Client: The target here is an RNA-binding protein from Bacillota, and the binder is an antibody Fv. Which surface does it cover?

Consultant: It covers the end of a helix, the loop that follows, and nearby strands. That patch mixes acidic side chains, one prominent arginine and some greasy residues. Everything said here about structures and effects is a plausible but untested computational prediction.

Client: These are the sequences. H: marks the heavy chain, L: the light chain, and residues are counted straight along each chain.

Target: MRLVLIGQKRATASSLLRYEIEGERIPQVGDLSIVTDWEGVPRCVIETTEITIIPFSDITYDICKREGEDDTLESWVEGHAHFFKEDGKQLGYEFSDDMLVVFEDFEVVYQV

Starting binder, the first parent: VH: QVQLQQSGTELKKPGASVKISCKATGYDFEKHYLEWIKQRPGHGLEWIGEIRPKKRTTNYNENFKGKATFTANTSSNTVYMQLSSLTSEDSAVYYCARFSYREMQFYWGQGTLVTVSA VL: DIVMTQSQKFMSTSVGDRVSVTCKASQNVNVLLAWYQEKPGQSPKTLIYSATKRASGVPDRFTGSASGTDFTLTITNVQSEDLAEYFCQQLLEYPFTFGGGTKLEIK

The predicted pose of the binder on its target:
Amino acid sequence: MRLVLIGQKRATASSLLRYEIEGERIPQVGDLSIVTDWEGVPRCVIETTEITIIPFSDITYDICKREGEDDTLESWVEGHAHFFKEDGKQLGYEFSDDMLVVFEDFEVVYQV
Amino acid sequence: QVQLQQSGTELKKPGASVKISCKATGYDFEKHYLEWIKQRPGHGLEWIGEIRPKKRTTNYNENFKGKATFTANTSSNTVYMQLSSLTSEDSAVYYCARFSYREMQFYWGQGTLVTVSA
Amino acid sequence: DIVMTQSQKFMSTSVGDRVSVTCKASQNVNVLLAWYQEKPGQSPKTLIYSATKRASGVPDRFTGSASGTDFTLTITNVQSEDLAEYFCQQLLEYPFTFGGGTKLEIK
Repeated sequence: MRLVLIGQKRATASSLLRYEIEGERIPQVGDLSIVTDWEGVPRCVIETTEITIIPFSDITYDICKREGEDDTLESWVEGHAHFFKEDGKQLGYEFSDDMLVVFEDFEVVYQV
Repeated sequence: QVQLQQSGTELKKPGASVKISCKATGYDFEKHYLEWIKQRPGHGLEWIGEIRPKKRTTNYNENFKGKATFTANTSSNTVYMQLSSLTSEDSAVYYCARFSYREMQFYWGQGTLVTVSA
Repeated sequence: DIVMTQSQKFMSTSVGDRVSVTCKASQNVNVLLAWYQEKPGQSPKTLIYSATKRASGVPDRFTGSASGTDFTLTITNVQSEDLAEYFCQQLLEYPFTFGGGTKLEIK
């Protein structure tokens, strides 16, 4: 949340299968979302600007750097492989290098 | 396995309406969008729209707003599409299909032929 | 809307041949493209999903490939049962549009 507000985090990554498991659609360009803090208090509104569906193994640093959380591709891959393995245990999917990742680019369009 | 069973052939006159059913088995009916597709000879396939049965969330192709209406009966695992104010251009085979992100594809019903003639 | 174009409306071939069915998207659809086969009197069935992956039970003589917005379904060693219409579909954004179809005939 803080990284979003200072403009460092401008994208997010999720597994495609989580949308099926949760019965949701992937985001569409132009969607508006309210970002809240851990207490549920609205802090900003973001607008989805681009959606990229790409195998985990095909993600490049040029793509993942927009998440603003890692300095290198290797750091991103290690952290997200761990994250997706744990997420898969909780939700009921298996991580694999060829699993599809939903990479959502966004802009902050309103701050509270 | 995923099975979608559609209602039978319909013969209708212009100006009438028709309601087509699609009964789903073999998956969690409430967690998956169900799609409707029109196939008219010489015009290929057109996505009409979709419904998520539990929330009754609907998304329509703009070309079918006002023509098609989706409903669902979750106790019978059945979705319906109603077509209003029928014309000869509504004569087609209509498919229901289940969408899956796992394979990024539709799983198709057997189709329902609708014929509109005076 | 994303327009999916199959410029070849009809193709004629012989058993044992190699044919390629093409599909062009009007904008990037990533890997979110499926190929369907519709045999006479049957509902469509998925051949290829995610642009290049064969659906379960599909013979390996069917392959999908992609280059940018250009997608190709290739059938090697064509069999008489491959008489069908072939459609592409993009699944990235609403409305989920189809190509116009390509009818494959066996001489």

Consultant: In the starting model, the heavy chain meets target Leu16, Glu20, Glu24 and Arg25. H:Glu35 and H:Glu50 both form salt bridges with Arg25. The light chain reaches target Thr52, Ile53 and Gln28, and L:Lys53 pairs with target Asp98.

Client: The first variant has two mutations, H:glutamate 50 to arginine and L:asparagine 30 to phenylalanine. What happens?

Consultant: H:Glu50 holds its salt bridge with target Arg25. L:Asn30 lies against target Thr52, and its side chain hydrogen-bonds to the backbone of Ile53. Predicted binding is much weaker, so the parent stays. The model finds no reliable placement for the variant, so there are no new contacts to read. Putting a positive charge near Arg25 probably hurts, but the two mutations cannot be separated.

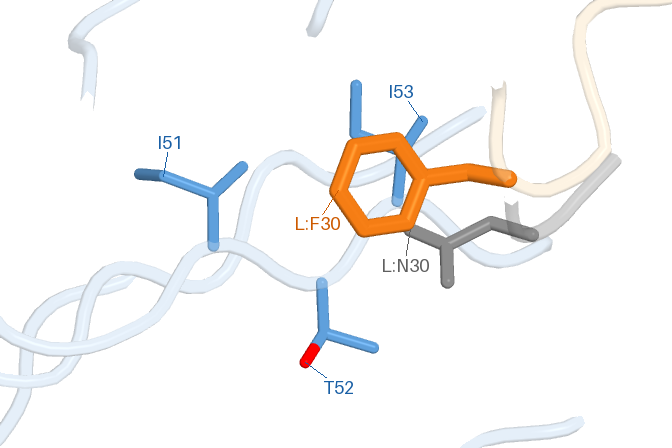
L:asparagine 30 to phenylalanine near target Ile51, Thr52 and Ile53, with the old side chain in gray, the new one in orange and the target in blue. Only one of the repeated predictions is pictured each time, with dashes for its possible hydrogen bonds; the discussion ignores those that don't recur across predictions.

Client: Next is H:phenylalanine 99 to glutamine. What does the phenylalanine do?

Consultant: It rests on target Arg25. With glutamine, predicted binding is stronger, and this variant becomes the parent. H:Gln99 itself has only a marginal contact with Arg25. Elsewhere, H:Arg102 now lies against target Ile21 and its side chain bonds to the backbone of Gly92, while the backbone of L:Leu92 bonds to Gln28. H:Tyr101 gives up its contacts with target Tyr19, Glu20 and Arg25. A polar side chain may simply suit this charged neighborhood better than a greasy one.

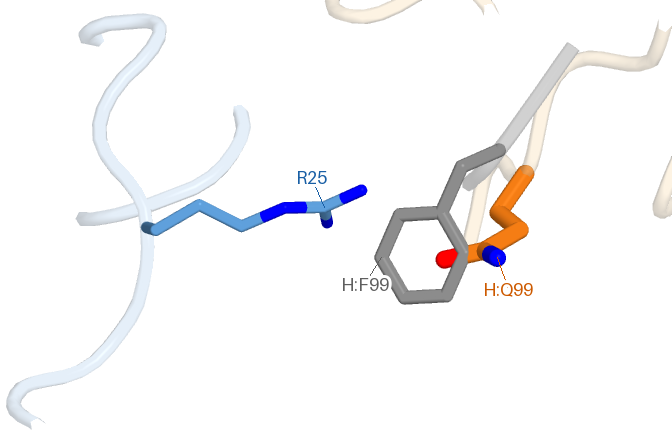
H:phenylalanine 99 to glutamine beside target Arg25.

Client: Now a pair, H:phenylalanine 106 to leucine with L:asparagine 30 to glutamine.

Consultant: H:Phe106 has no lasting contact with the target. L:Asn30 touches target Thr52 and Ile53, and its side chain bonds to the backbone of Ile53. The pair is superior by the score, and both mutations carry forward. H:Leu106 still makes no lasting contact. L:Gln30 keeps the earlier contacts and adds a side-chain bond to the backbone of target Ile51. The longer amide may reach further while staying polar, though the credit belongs to the pair.

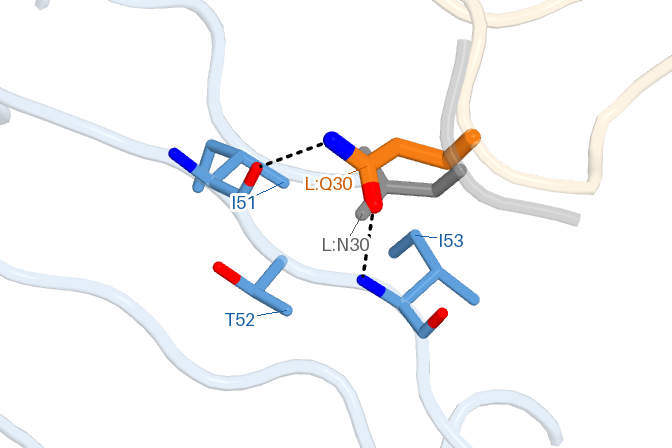
L:asparagine 30 to glutamine near target Ile51, Thr52 and Ile53.

Client: What about H:tyrosine 33 to phenylalanine, which removes only a hydroxyl?

Consultant: H:Tyr33 lies against target Arg25. The predicted effect is strongly negative, and the parent is kept. No trustworthy placement comes out for the variant. The hydroxyl seems to matter, yet the parent shows no hydrogen bond from it to the target, so the contacts leave the size of the loss unexplained.

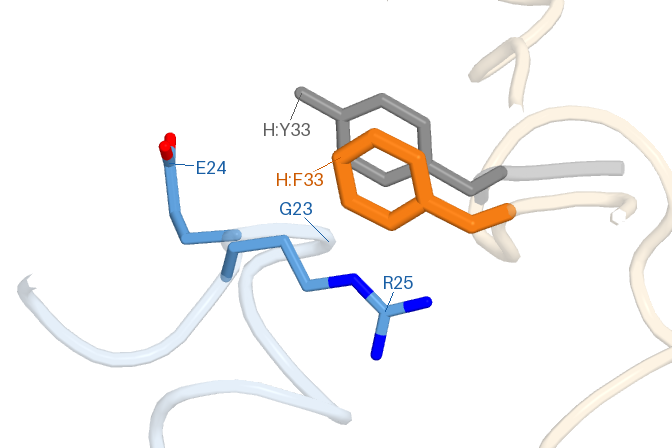
H:tyrosine 33 to phenylalanine beside target Gly23, Glu24 and Arg25.

Client: And H:tyrosine 33 to tryptophan together with H:tyrosine 101 to phenylalanine?

Consultant: H:Tyr33 sits on target Arg25. H:Tyr101 lies against target Leu16, and its backbone bonds to Glu20. This variant is inferior by the score, so neither mutation is kept. Both new residues preserve those contacts. What disappears is next door: H:Lys31 no longer bonds through its side chain to the backbone of target Ile21, nor touches Glu22. The bulkier tryptophan may disturb that neighbor, but the model does not say which mutation is responsible.

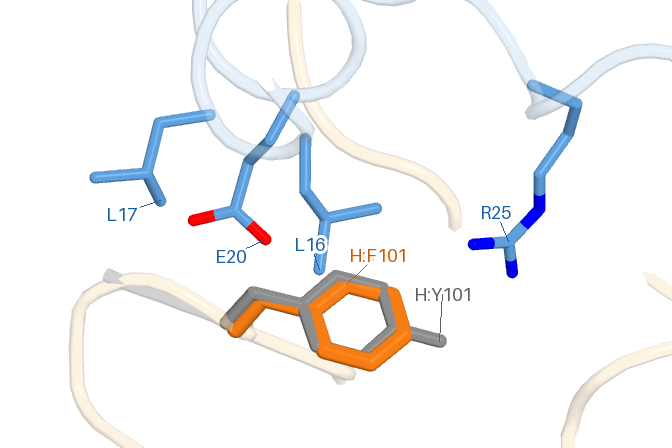
H:tyrosine 101 to phenylalanine near target Leu16, Leu17, Glu20 and Arg25.

Client: On the light chain, consider L:valine 31 to leucine.

Consultant: L:Val31 nestles against target Ile53 and Leu100. Predicted binding is far weaker with leucine, and the valine stays. L:Leu31 leaves both residues and touches target Pro55 instead, while H:Tyr101 gains a contact with Glu20. Both side chains are greasy, so size is the likelier problem: the space beside Ile53 and Leu100 seems to favor the smaller one.

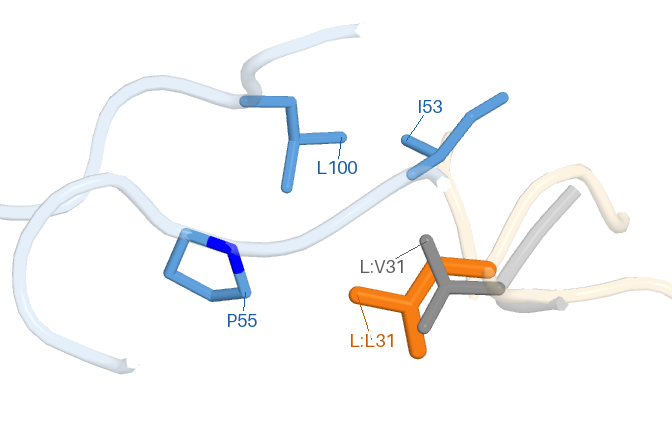
L:valine 31 to leucine near target Ile53, Pro55 and Leu100.

Client: L:tyrosine 94 to threonine comes next. What is at stake there?

Consultant: L:Tyr94 covers target Gln28 and bonds to it through its backbone. The predicted effect of threonine is negative, so the parent is unchanged. L:Thr94 keeps only a trace of contact with Gln28, and the backbone bond from L:Leu92 to Gln28 goes too. New contacts from L:Glu93 to Gln28, and from H:His32 and H:Tyr101 to Glu20, do not make up for this. Threonine is probably too small to replace the tyrosine's broad surface.

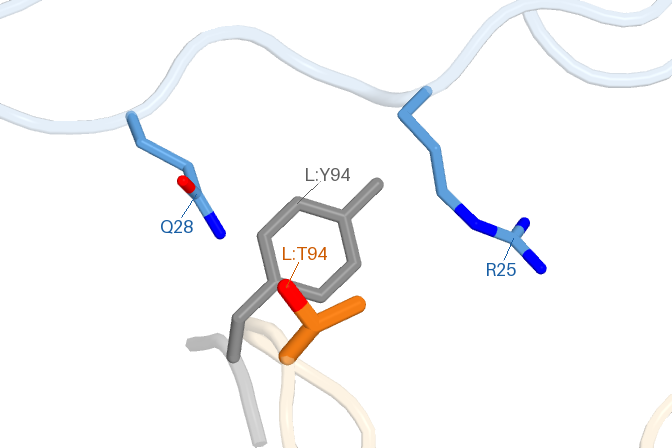
L:tyrosine 94 to threonine near target Arg25 and Gln28.

Client: How does L:leucine 92 to isoleucine fare?

Consultant: L:Leu92 bonds through its backbone to target Gln28 and lies against Ile51. Predicted binding is essentially unchanged, and the parent keeps its leucine. L:Ile92 retains the backbone bond but loses the contact with Ile51. The two side chains are alike in size and greasiness, which probably explains the small difference.

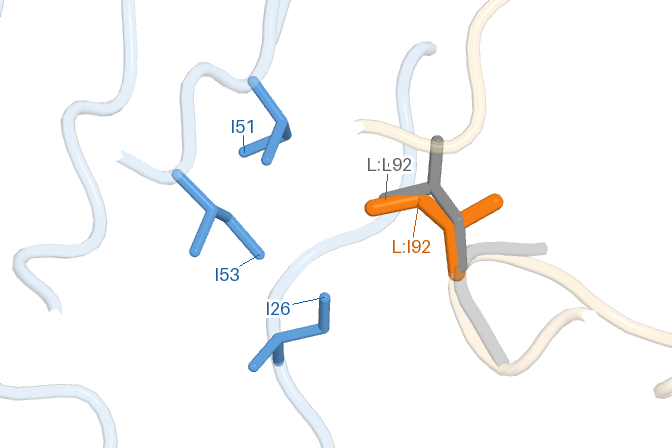
L:leucine 92 to isoleucine near target Ile26, Ile51 and Ile53.

Client: And L:phenylalanine 96 to methionine?

Consultant: In the parent, L:Phe96 only grazes target Arg25. Even so, the variant is far inferior by the score and is dropped. L:Met96 makes no lasting contact. H:Lys31 loses its hold on target Ile21 and Glu22, while H:His32 gains contact with Glu20 and L:Tyr94 with Arg25. Losing the aromatic ring may matter, but these shifts don't fully explain so large a drop.

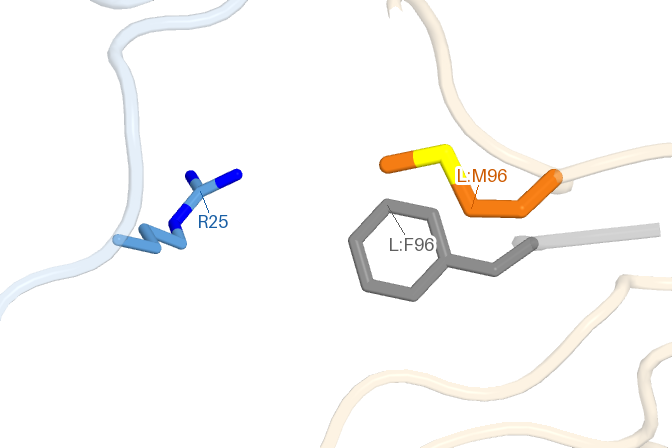
L:phenylalanine 96 to methionine beside target Arg25.

Client: Another pair: H:arginine 52 to asparagine and H:tyrosine 101 to valine.

Consultant: H:Arg52 lies against target Gly23, and its side chain bonds to the backbone of Glu22 and Gly23. H:Tyr101 contacts Leu16 and bonds through its backbone to Glu20. Predicted binding is much weaker, and the parent stands. The variant has no dependable placement. Both new side chains are smaller, which may cost contact, but the pair does not show which loss matters more.

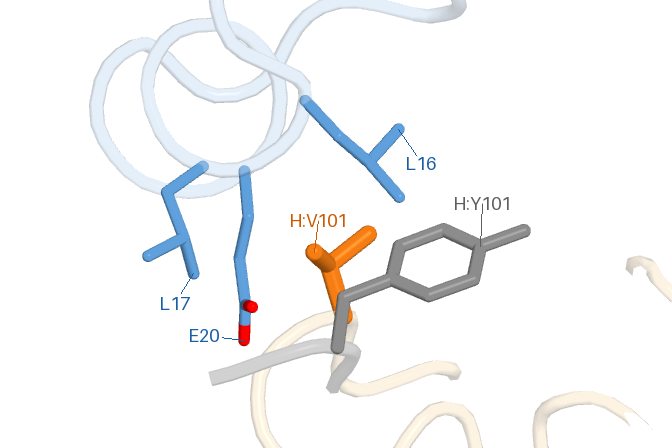
H:tyrosine 101 to valine near target Leu16, Leu17 and Glu20.

Client: What if H:arginine 52 to leucine is tried alone?

Consultant: The same arginine contacts are at stake: target Gly23, plus the backbone of Glu22 and Gly23. The predicted effect is negative, so arginine remains. H:Leu52 still touches Gly23 but makes neither hydrogen bond, as expected of a side chain with no polar group. H:Lys31 also loses its contacts with target Ile21 and Glu22.

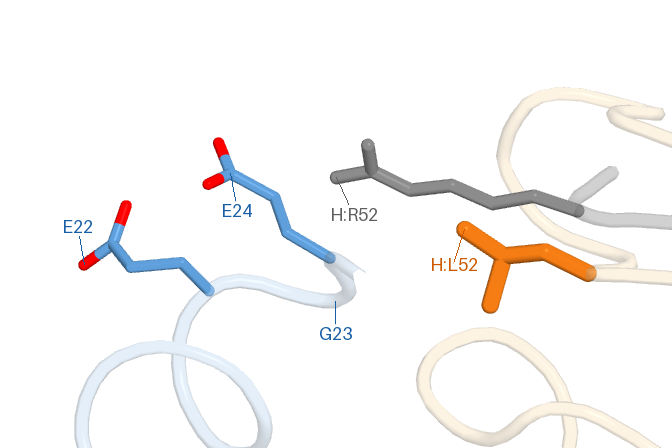
H:arginine 52 to leucine near target Glu22, Gly23 and Glu24.

Client: Then H:lysine 55 to serine. Is that lysine still near the target?

Consultant: Not in any lasting way. It pairs with target Glu24 in the starting model, but not in the current parent. With serine, predicted binding is stronger, and the mutation joins the parent. H:Ser55 makes no lasting contact either, so the contacts do not explain the gain.

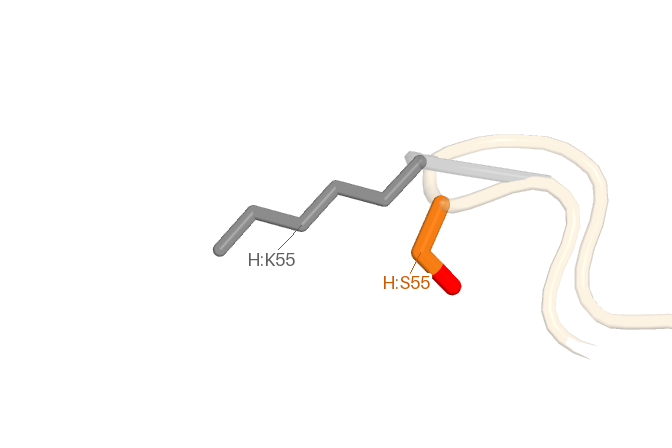
H:lysine 55 to serine, with no target residue close enough to be drawn.

Client: The next variant combines H:glutamate 50 to phenylalanine with H:arginine 102 to histidine.

Consultant: H:Glu50 has its salt bridge with target Arg25. H:Arg102 bonds through its backbone to Glu20, lies against Ile21, and bonds through its side chain to the backbone of Gly92. The predicted effect is strongly negative, and neither mutation is adopted. The model cannot place the variant reliably. Phenylalanine has no charge to offer Arg25, a likely part of the loss, but the share due to histidine is unknown.

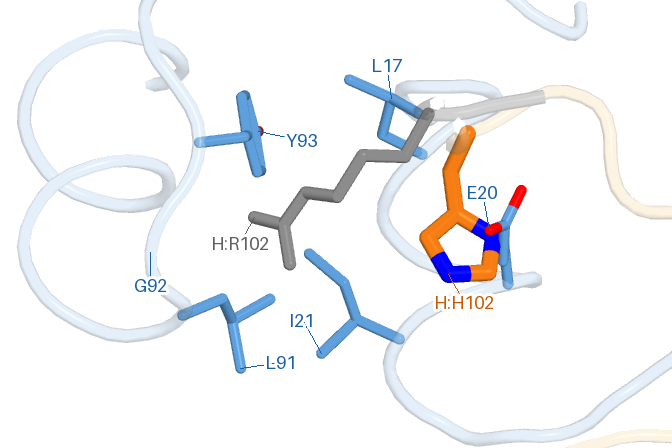
H:arginine 102 to histidine, laid onto the earlier design's pose, near target Leu17, Glu20, Ile21, Leu91, Gly92 and Tyr93.

Client: Back to position 99, with H:glutamine 99 to leucine.

Consultant: H:Gln99 has only a faint contact with target Arg25. Leucine is far inferior by the score, and glutamine stays. H:Leu99 grazes Glu20 instead. H:Tyr101 gains contacts with target Tyr19, Glu20 and Ile26, but H:Ser100 loses its hydrogen bond to Glu20, and H:Arg102 loses its bonds to Glu20 and Gly92. As with phenylalanine here, a greasy side chain seems a poor match for charged surroundings.

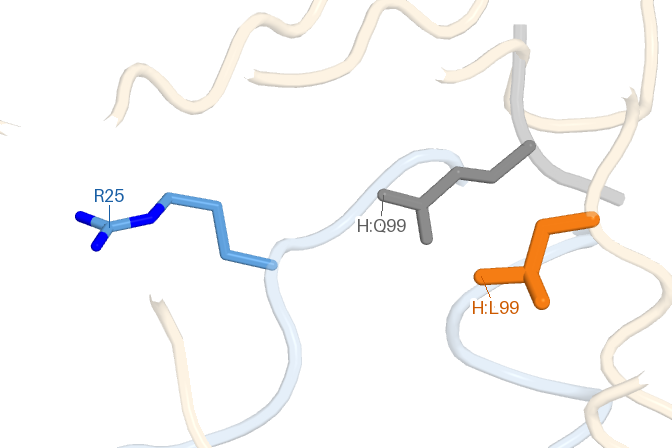
H:glutamine 99 to leucine beside target Arg25.

Client: And H:serine 100 to aspartate?

Consultant: H:Ser100 hydrogen-bonds to target Glu20. With aspartate, predicted binding is much weaker, and the parent is retained. The new side chain sets a negative charge close to Glu20, and repulsion is the likely reason. H:Arg98 gains a salt bridge with Glu20, H:His32 touches Glu20 and H:Tyr101 touches Tyr19. Against that, H:Arg102 loses its bonds to Glu20 and Gly92, and L:Gln30 loses its bond to Ile53.

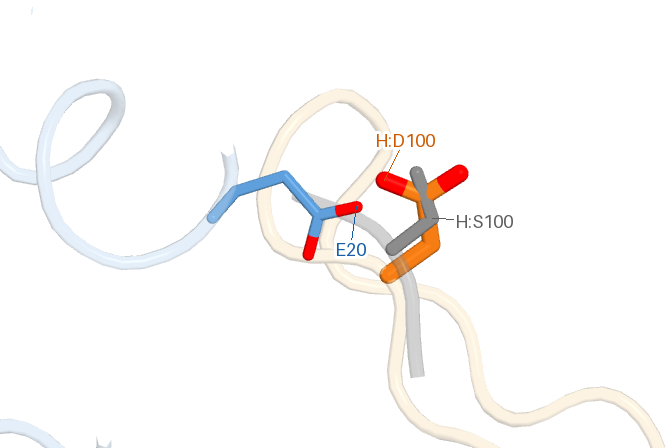
H:serine 100 to aspartate beside target Glu20.

Client: What about H:tyrosine 33 to histidine?

Consultant: H:Tyr33 now lies against both target Glu24 and Arg25. The predicted effect is strongly negative, and tyrosine is kept. Again the variant has no reliable placement. Histidine is smaller and may cover these two residues less well.

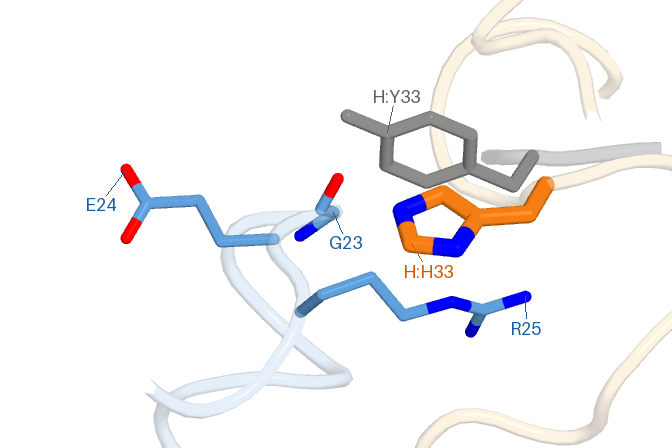
H:tyrosine 33 to histidine, laid onto the earlier design's pose, near target Gly23, Glu24 and Arg25.

Client: So which design is best overall?

Consultant: It is the parent carrying H:glutamine 99, H:leucine 106, H:serine 55 and L:glutamine 30. Its predicted binding is much stronger than the starting design's, and its modelled interface is held with moderate confidence.

Final binder: VH: QVQLQQSGTELKKPGASVKISCKATGYDFEKHYLEWIKQRPGHGLEWIGEIRPKSRTTNYNENFKGKATFTANTSSNTVYMQLSSLTSEDSAVYYCARQSYREMQLYWGQGTLVTVSA VL: DIVMTQSQKFMSTSVGDRVSVTCKASQNVQVLLAWYQEKPGQSPKTLIYSATKRASGVPDRFTGSASGTDFTLTITNVQSEDLAEYFCQQLLEYPFTFGGGTKLEIK

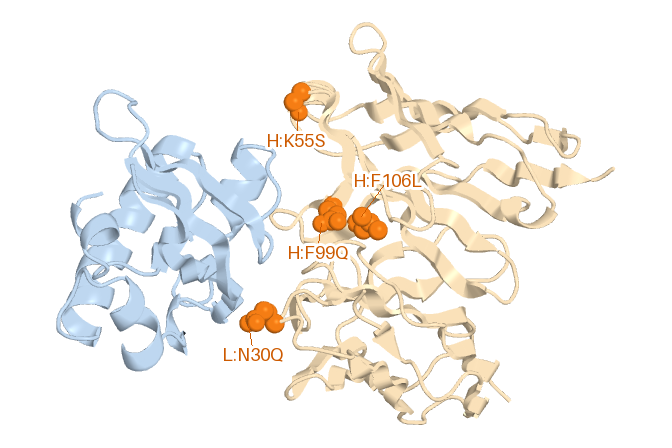
The whole final complex, with the target in pale blue, the binder in pale orange and the side chains that differ from the start as orange spheres.

Client: What, then, does this target want from a binder?

Consultant: Around target Arg25, the predictions favor acidic partners and a tyrosine. H:Glu35 and H:Glu50 supply the charge. Both replacements at 50 fail, though each comes with a second mutation, and 35 is never varied. H:Tyr33 is the clearer case, since phenylalanine and histidine each fail alone. Position H:99 favors polar glutamine over phenylalanine or leucine.

Along the acidic helix end and loop, H:Arg52 should keep a long side chain that can hydrogen-bond to the backbone of Glu22 and Gly23. H:Ser100 should stay small, polar and uncharged, because an added acid there faces Glu20. H:Tyr101 and H:Arg102 also make contacts here, but they change only in pairs, so their own needs remain unsettled.

On the light chain, a compact valine at 31 suits Ile53 and Leu100, and aromatic residues are favored at 94 and 96. Position 92 accepts leucine or isoleucine. Glutamine at 30 looks promising for the strand backbone, though it is tested only alongside another mutation. H:Ser55 helps in the predictions without touching the target, a reminder that contacts do not account for everything.